The target was an anti-anti-sigma regulatory factor from Desulfobacteraceae. Its binding site combined the faces of two helices with an N-terminal strand and neighboring loops, and the binder was an antibody Fv. Every structure and outcome here was predicted by a computer model, and none was measured.

Target sequence: MVSKNQDKDGNLVMKIEGSLSAYDVGELKNRLLTGLTNYQGIVFDINGVTDCDTLGVQLLLSAKKTADKLNKTFHITGYSQSIQDAVTGVGLKAEDFLCFSKEA

Starting design: VH: EVQLVQSGAEVKKPGSSVKVSCKASGGNFRTQALSWVRQAPGQGLEWMGGIISLLGHTNYAQKFQGRVTITADESTSTAYMELSSLRSEDTAVYYCARSGGTILNFDSWGQGTLVTVSS VL: NFMLTQPHSVSESPGKTVTISCTRSSGSIGSTFVYWYQQRPGSAPTTVIYRDDKRPSGVPDRFSGSIDSSSNSASLTISGLKTEDEADYYCQSVDSDVDSAVFGGGTKLTVL

Predicted starting complex, target first:
């Protein structure tokens, strides 16, 4: 389930529970587009993500690239072993891919 | 500095459509948000919807869903708002408004376009 | 879905201070930013406060914005009132459940 809040910098905070995989990425893509259109950026909370595959990683990379083109924030906060394993499984370093939240 | 110049006033009959233009200068048209806000005579401001051209993604207020279409032409740096099935209560000044980042707040406003719907 | 309620009108004498309230009907006023717009008769709105309490360049420091969580409201305060401050004032926030801009009903400020 995705919950929506806006933080002090005007970002949409998206909390994801469960799977970030091929089954769910279509709906999540639409929510990310809406977030990047309507807000200053996105803070993506991954603490609740229990499953992630290559399409999930591709979605996050695409969201980051799109945010960069718009000069908008895309930060990942929290921790998910599933995401870390999927990121390293495609040959990326997790620390290079996952940015810490600017919300302290 | 961003400037927003809108098309001139229009008089329309009920049941017809109107298309208002908003030409932007300054800033980055592709990446900056542009919204439409209207104001009926003697009334307050009402957000209608907006677009970021790079994304091609539009978001509309629920009240106008199905009657409003917002588009952008990057080659002319011009956004358009088309409102169909006009009624007398659609008589209003229509503003375009821009911000550096979102369609839900507004840094700069066009001069407004009066649309009068009368039988 | 929430509403932002403003007083319909306020009036005050030149040199005095006025406060215009903006009360959110449901959910926390602090969950999203509040913006304030000034609209003089016959003109487009202009921003006087953004992101709760910040002034754009060119807006006098006698304009200030604040948030009061206990009354679930935002306020625009104008001190040292001048006749040119006579205008309509709108607060605006974001409803993140429906991804929409929400305006208050507006307040007509009369400077007498």
């Amino acid at each position: 389930m995705v919950s929506k809040n806006q933080d002090k910098d005007g970002n949409l905070v998206m909390k994801i529970e469960g799977s970030l995989s091929a089954y769910d990425v279509g709906e999540l893509k639409n929510r990310l587009l809406t977030g990047l259109t309507n807000y200053q950026g996105i803070v993506f909370d991954i603490n609740g993500v229990t499953d992630c595959d290559t399409l999930g990683v591709q979605l996050l990379l695409s969201a980051k690239k799109t945010a960069d083109k718009l000069n908008k924030t895309f930060h990942i906060t929290g921790y998910s072993q599933s995401i870390q394993d999927a990121v390293t499984g495609v040959g990326l370093k997790a620390e290079d891919f996952l940015c810490f939240s600017k919300e302290a | 500095e961003v400037q927003l110049v809108q098309s001139g006033a229009e008089v329309k009959k009920p049941g017809s459509s109107v298309k208002v233009s908003c030409k932007a200068s300054g800033g980055n048209f592709r990446t900056q948000a542009l919204s439409w806000v209207r104001q009926a005579p003697g009334q307050g401001l009402e957000w209608m919807g907006g677009i970021i051209s790079l994304l091609g993604h539009t978001n509309y207020a629920q009240k106008f869903q199905g009657r409003v279409t917002i588009t952008a032409d990057e080659s002319t740096s011009t956004a358009y708002m088309e409102l169909s099935s006009l009624r007398s209560e659609d008589t209003a000044v229509y503003y375009c408004a821009r911000s550096g980042g979102t369609i839900l707040n507004f840094d700069s406003w066009g001069q407004g376009t009066l649309v009068t719907v009368s039988s | 879905n929430f509403m932002l309620t403003q007083p319909h009108s306020v009036s005050e004498s030149p040199g005095k201070t006025v406060t215009i309230s903006c009360t959110r009907s449901s959910g926390s006023i602090g969950s999203t930013f509040v913006y304030w717009y000034q609209q003089r008769p016959g003109s487009a709105p202009t921003t006087v406060i953004y992101r709760d309490d910040k002034r754009p360049s060119g807006v006098p420091d006698r304009f200030s914005g604040s948030i009061d969580s206990s009354s679930n409201s935002a306020s625009l305060t104008i001190s040292g009132l001048k006749t040119e401050d006579e205008a309509d004032y709108y607060c605006q926030s974001v409803d993140s459940d429906v991804d929409s801009a929400v305006f208050g009903g507006g307040t007509k400020l009369t400077v007498l």

Numbering is sequential along each chain, and antibody residues are marked VH or VL. At the start, VH covered the helical patch around target Leu33, Thr37 and Leu70, while VL met the stretch from target Lys4 to Gly10. Both chains reached target Tyr39. Each design was made from the current lead, the best one so far, and compared with it.

## Design 1: VL position 96

VL S96V, in CDR-L3, ranked higher than the starting design and became the current lead. Serine had rested against target Tyr39. Valine kept that contact and added packing and a backbone hydrogen bond with target Lys4, while VL Phe33 gained a backbone hydrogen bond to target Gln6. Valine's methyl groups probably suited the nonpolar stem of the lysine.

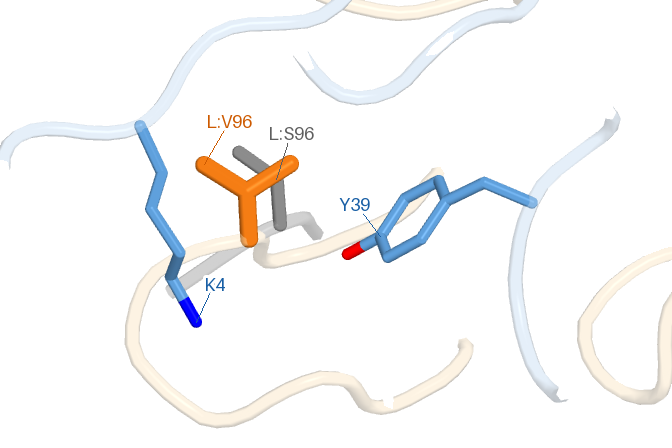
VL S96V beside target Lys4 and Tyr39, with the old side chain gray, the new one orange and target residues blue. Dashes in these pictures mark polar contacts in a single prediction; the description keeps to bonds found in a majority of the models.

## Design 2: VH position 102

VH T102Y, in CDR-H3, was predicted to bind worse and was dropped. Tyrosine lay against target Asn38, Tyr39 and Gln40, just as threonine had. The ring found no new partner and may have been too bulky here, though the contacts alone did not explain the decline.

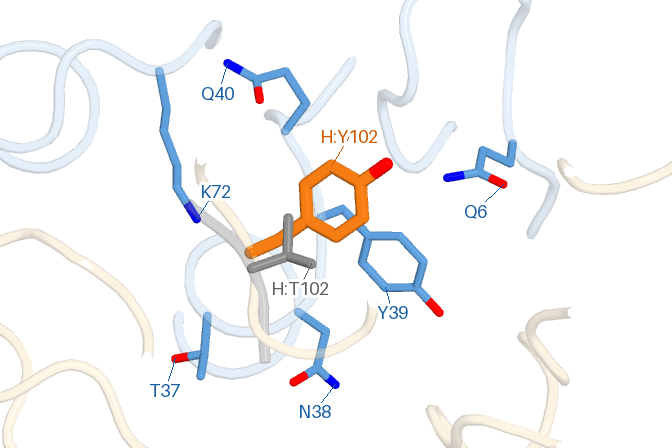
VH T102Y with target Asn38, Tyr39 and Gln40.

## Design 3: VH positions 102 and 103

With VH T102G/I103V, the design ranked higher, and both swaps were carried forward. Glycine gave up threonine's packing on target Asn38, Tyr39 and Gln40, only grazing the surface. Valine preserved isoleucine's backbone-to-backbone hydrogen bond with target Thr37 and its packing against Thr37 and Asn38. Elsewhere, VH Gly101 lost its hydrogen bond to target Lys72, and VL Val96 its packing on target Tyr39.

Smaller residues may have let the loop settle with less strain, outweighing the lost contacts, but neither swap could be credited alone.

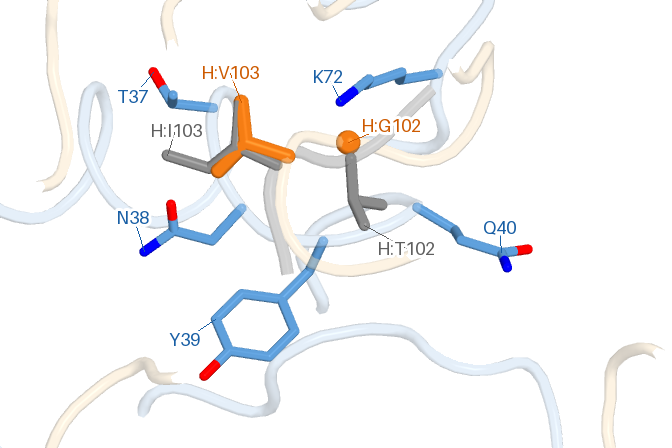
VH T102G/I103V with target Thr37 through Gln40 and Lys72.

## Design 4: VL position 31

The CDR-L1 swap VL S31I ranked lower, so serine stayed. Serine had only brushed target Gln6, and isoleucine did no more than brush Asn5 and Gln6. A greasy side chain beside these polar amides, with little packing to compensate, was plausibly a poor match.

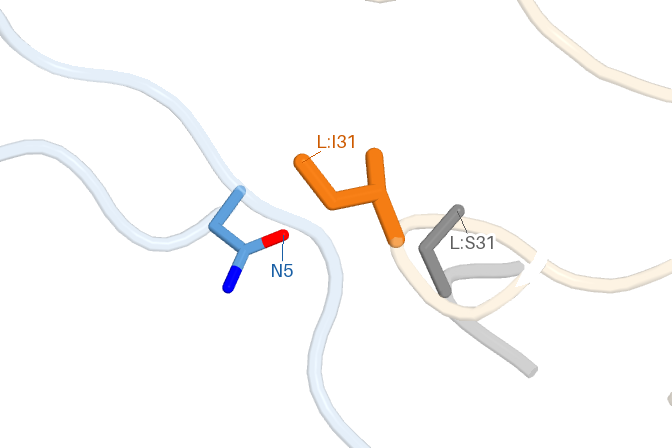
VL S31I near target Asn5.

## Design 5: VH positions 54 and 102

VH L54S/G102R was predicted to bind far worse and was discarded. In the current lead, VH Leu54 lay against target Lys69 and Leu70, and VH Gly102 skimmed target Thr37, Asn38 and Lys72. The new complex could not be placed reliably, so its contacts were unknown. Serine may have removed useful hydrophobic packing, or arginine may have crowded the loop and repelled target Lys72. The two effects could not be separated.

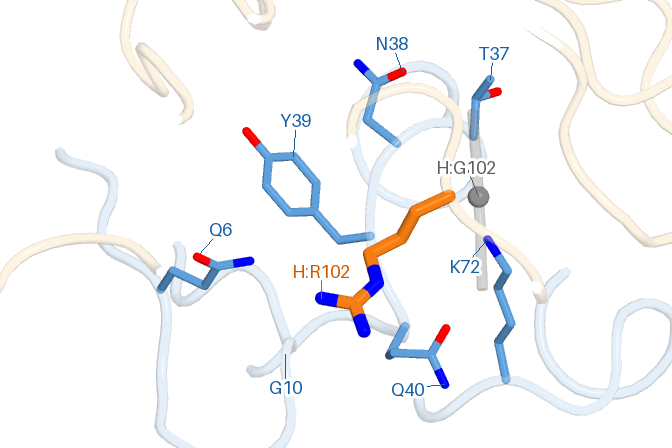
VH G102R with nearby target residues, including Thr37, Asn38 and Lys72.

## Design 6: VH position 103

VH V103T ranked about level with the current lead, which kept valine. Threonine, similar in shape but polar, still packed against target Thr37 and made a hydrogen bond to Asn38. However, the backbone bond with Thr37 disappeared, as did the packing of VH His57 on target Thr34. Gains and losses appeared to cancel.

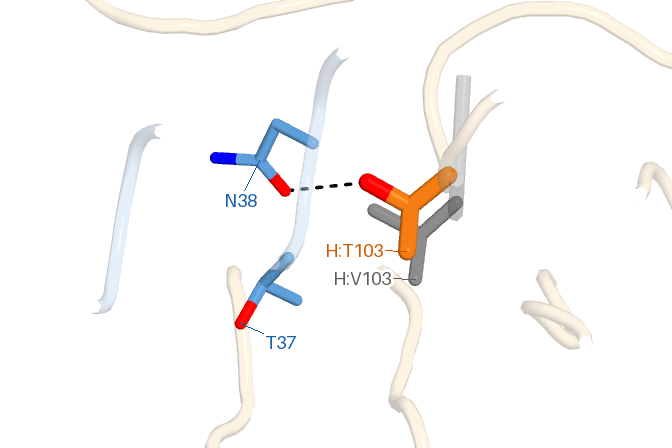
VH V103T beside target Thr37 and Asn38.

## Design 7: VH positions 31 and 104

The pair VH T31S/L104Y ranked lower and was set aside. Serine kept threonine's contact with target Leu70, and tyrosine kept leucine's with target Asn38 and Tyr39, but VH Val103 no longer packed against target Thr37. The larger ring might have nudged CDR-H3, although either swap could have been responsible.

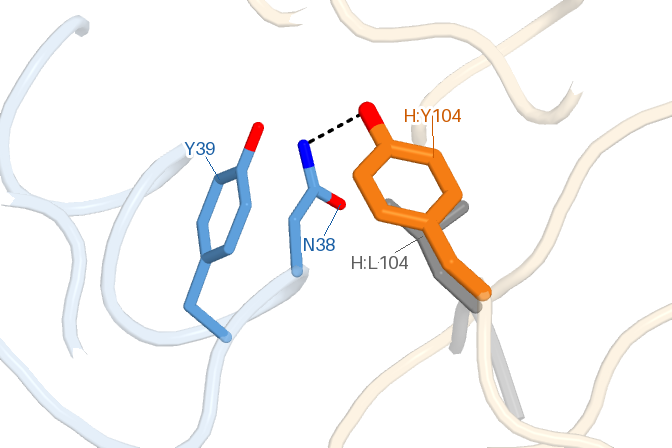
VH L104Y beside target Asn38 and Tyr39.

## Design 8: VL position 32

Predicted binding was essentially unchanged by VL T32S, and threonine remained. Both side chains rested against target Gln6, suggesting that threonine's extra methyl group contributed little.

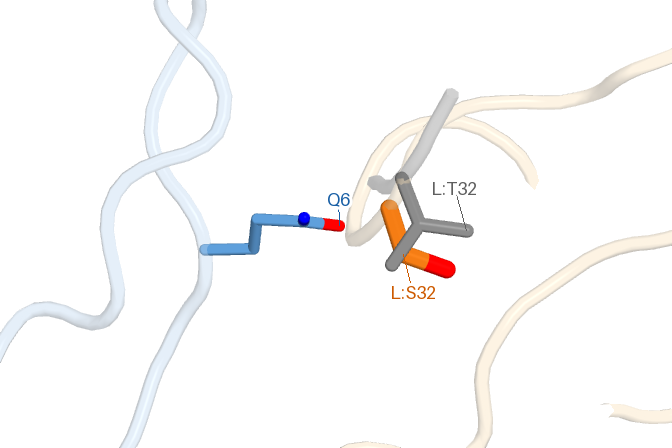
VL T32S next to target Gln6.

## Design 9: VL position 33

VL F33L was predicted to bind better and became the current lead. Phenylalanine had lain across the target loop of Lys8, Asp9 and Gly10. Leucine instead packed against target Gln6 and Lys8, with a backbone hydrogen bond to Gln6. VL Ser31 also gained a backbone-to-backbone bond with that glutamine, and VL Val96 regained target Tyr39, though VH His57 lost its hydrogen bond to target Thr34. The smaller side chain probably let CDR-L1 sit closer to the target strand.

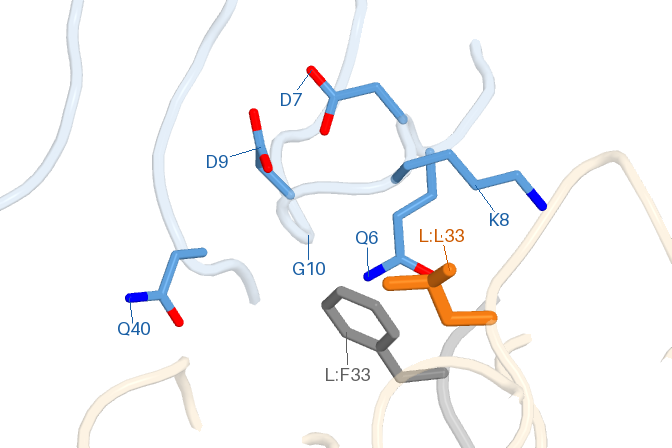
VL F33L with target Gln6 through Gly10 and Gln40.

## Design 10: VH position 57

In CDR-H2, VH H57M left the ranking about where it was and was not kept. Histidine had packed against target Leu33 and Thr34 and hydrogen-bonded to Thr37, whereas methionine simply packed against Leu33 and Thr37. VL Arg51 picked up target Asp9, while VH Leu55, VH Val103 and VL Thr32 each lost some packing. The histidine's hydrogen bond seemed dispensable.

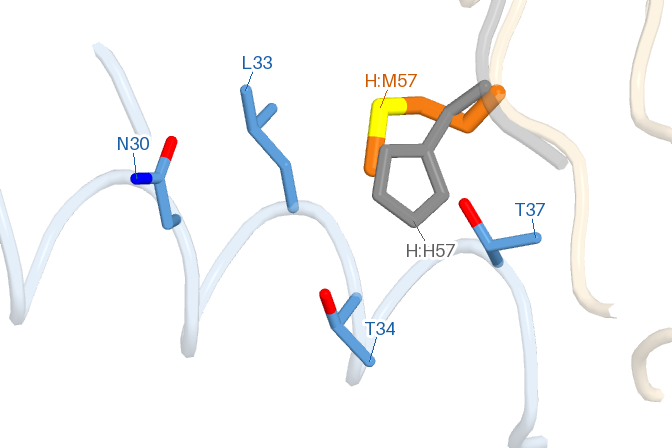
VH H57M facing target Asn30, Leu33, Thr34 and Thr37.

## Design 11: VH position 57

VH H57A ranked much the same as the current lead, which stayed in place. Alanine touched only target Thr37, giving up histidine's hydrogen bond and its reach to Leu33 and Thr34. Such tolerance of a drastic trim suggested that this side chain supplied little net benefit, despite its contacts.

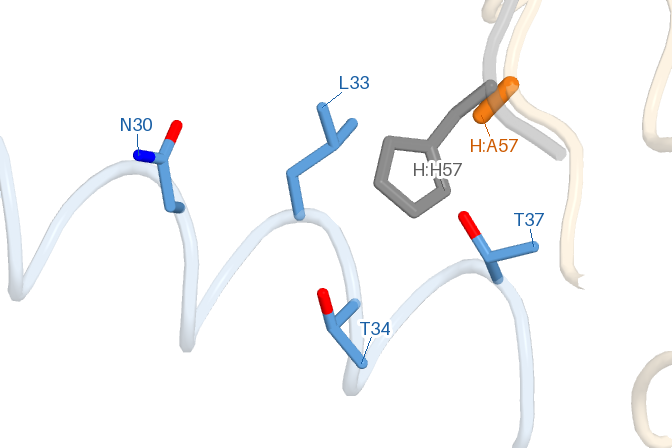
VH H57A with target Asn30, Leu33, Thr34 and Thr37.

## Design 12: VL position 32

Tried now beside VL Leu33, VL T32S made no appreciable difference to predicted binding and was not adopted. Threonine's packing on target Gln6 faded to a glancing touch with serine, so that contact was probably a minor one.

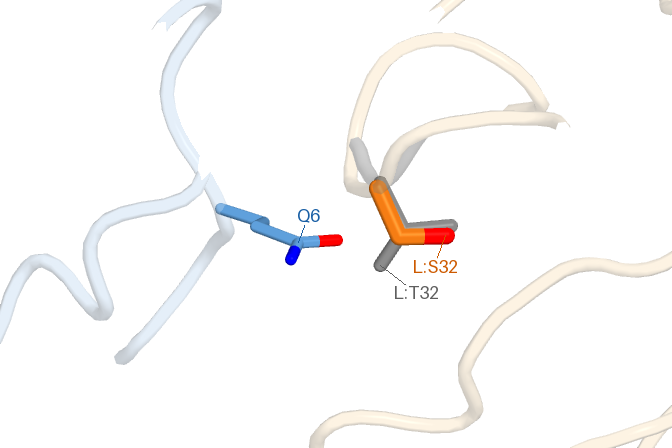
VL T32S near target Gln6.

## Design 13: VL position 96

VL V96L was predicted to bind about equally well, and valine was retained. Leucine reproduced the backbone hydrogen bond to target Lys4 and the packing on Lys4, Asn5 and Tyr39. Elsewhere, VL Arg51 met target Asp9 and VL Thr32 lost its packing on target Gln6. Either aliphatic side chain appeared to fill this spot.

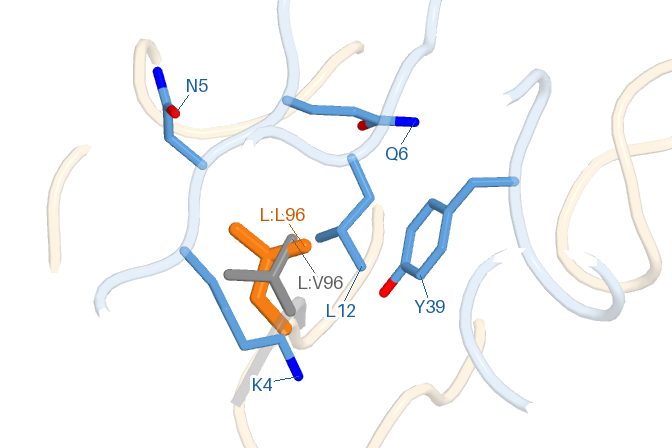
VL V96L with target Lys4, Asn5, Gln6, Leu12 and Tyr39.

## Design 14: VL position 31

The ranking held steady with VL S31R, leaving the current lead unchanged. Arginine kept serine's backbone pairing with target Gln6, leaned on Asn5 and hydrogen-bonded to the backbone of Lys4. VL Arg51 also reached target Asp9. The cost of ordering and desolvating a long, charged side chain may have offset these additions.

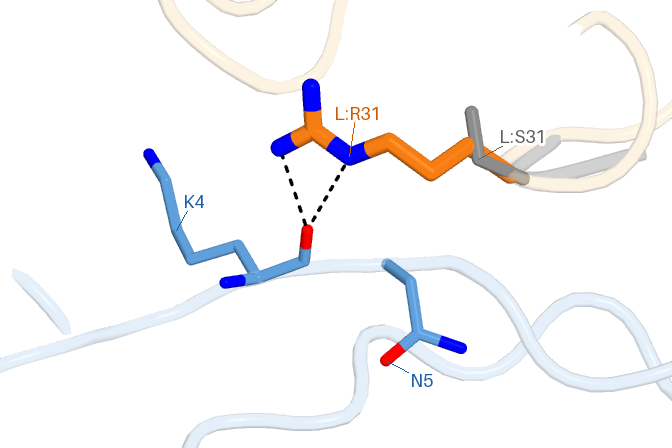
VL S31R beside target Lys4 and Asn5.

## Design 15: VH position 54

VH L54M ranked on a par with the current lead and was not carried forward. Like leucine, methionine packed against target Lys69 and Leu70, consistent with a patch that accepted either hydrophobic shape. VL Arg51 gained packing on target Asp9, while VH Val103 lost it on target Thr37.

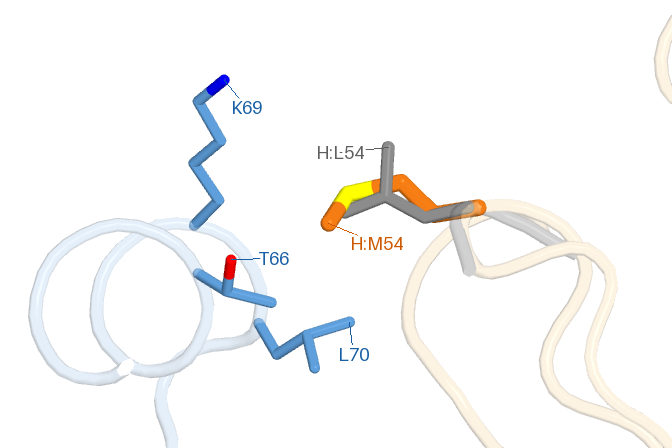
VH L54M facing target Thr66, Lys69 and Leu70.

## Design 16: VH position 57

With VH H57V, predicted binding stayed about the same, so histidine remained. Valine packed only against target Thr37, without histidine's hydrogen bond or its contacts with Leu33 and Thr34. VH Leu55 and VH Val103 lost some packing, and VL Arg51 met target Asp9. The position again appeared permissive.

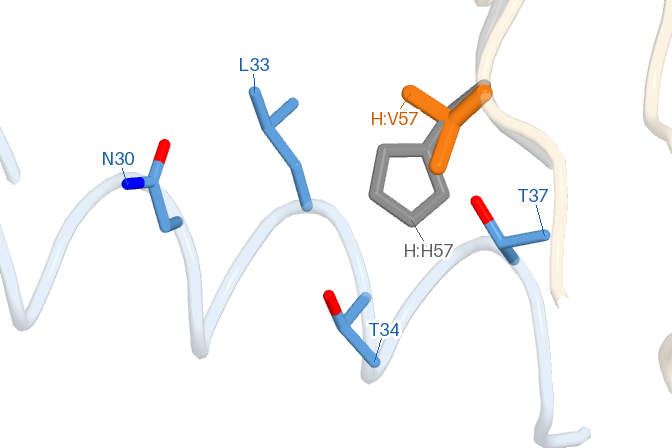
VH H57V near target Asn30, Leu33, Thr34 and Thr37.

## Design 17: VL position 95

VL D95N ranked roughly level and was not kept. Aspartate and asparagine each made only slight contact with target Tyr39, so the negative charge probably mattered little at this peripheral position.

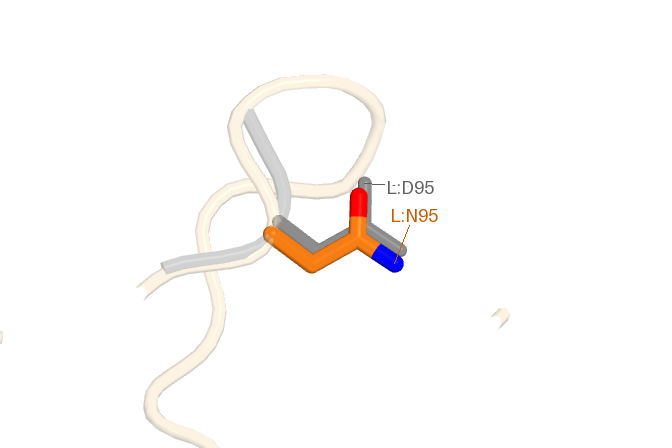
VL D95N, with no target residue close enough to be drawn.

## Design 18: VH position 59 and VL position 95

VH N59I/VL D95W ranked lower, and neither swap was retained. Asparagine had packed against and hydrogen-bonded to target Asn38, whereas isoleucine, lacking a polar group, lay against Thr37 instead. Tryptophan replaced aspartate's faint touch on target Tyr39 with no lasting contact. Packing was also lost at target Leu36, Thr37 and Tyr39, though VL Arg51 gained target Asp9. The missing hydrogen bond, the bulky tryptophan or both could have been at fault.

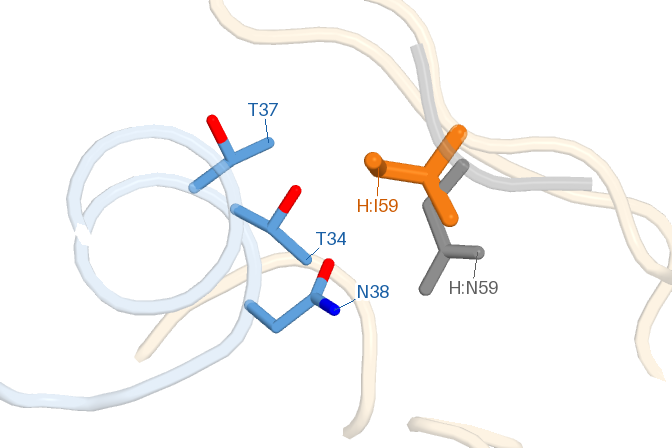
VH N59I beside target Thr34, Thr37 and Asn38.

## The final design

Design 9 was the best overall. It carried VH T102G/I103V and VL F33L/S96V, and was predicted to bind far better than the start.

Final sequence: VH: EVQLVQSGAEVKKPGSSVKVSCKASGGNFRTQALSWVRQAPGQGLEWMGGIISLLGHTNYAQKFQGRVTITADESTSTAYMELSSLRSEDTAVYYCARSGGGVLNFDSWGQGTLVTVSS VL: NFMLTQPHSVSESPGKTVTISCTRSSGSIGSTLVYWYQQRPGSAPTTVIYRDDKRPSGVPDRFSGSIDSSSNSASLTISGLKTEDEADYYCQSVDVDVDSAVFGGGTKLTVL

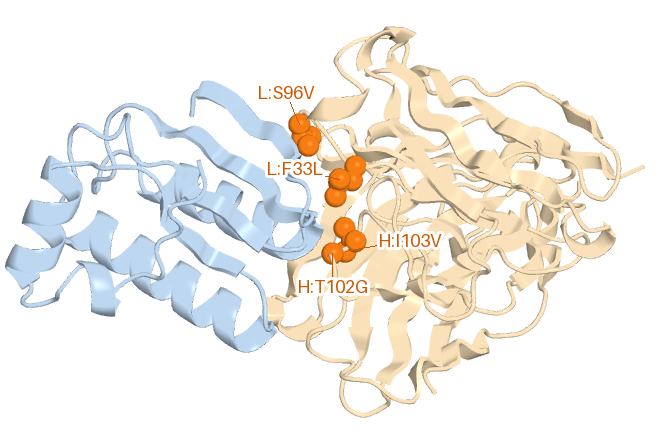
The whole final complex, with the target pale blue, the binder pale orange and side chains that differ from the start as orange spheres.

## What the predictions favored

On the target helices, the modelled interface rested on hydrophobic side chains. VH Ile52, Leu54 and Leu55, helped by VH Thr31, covered target Leu33, Leu36, Thr37, Lys69 and Leu70. Methionine served about equally at VH 54, and VH 57 accepted methionine, alanine or valine. Beside this patch, VH Asn59 gave target Asn38 a polar partner.

Around target Thr37 to Gln40, the predictions favored a compact CDR-H3, with VH Gly102 and Val103 together. The backbones of VH Gly101 and Val103 bonded to those of target Gln40 and Thr37, while VH Leu104 covered target Asn38 and Tyr39.

Along the target strand, they favored aliphatic side chains accompanied by backbone hydrogen bonds: leucine over phenylalanine at VL 33, and valine or leucine at VL 96. VL Asp99 and Asp52 formed salt bridges with target Lys4 and Lys8, though neither aspartate was varied.

The predictions argued against tyrosine at VH 102 and isoleucine at VL 31. They also disfavored VH T31S/L104Y, VH N59I/VL D95W and, most strongly, VH L54S/G102R, each judged only as a pair. Overall, they favored modest side chains and close backbone contact over large new groups.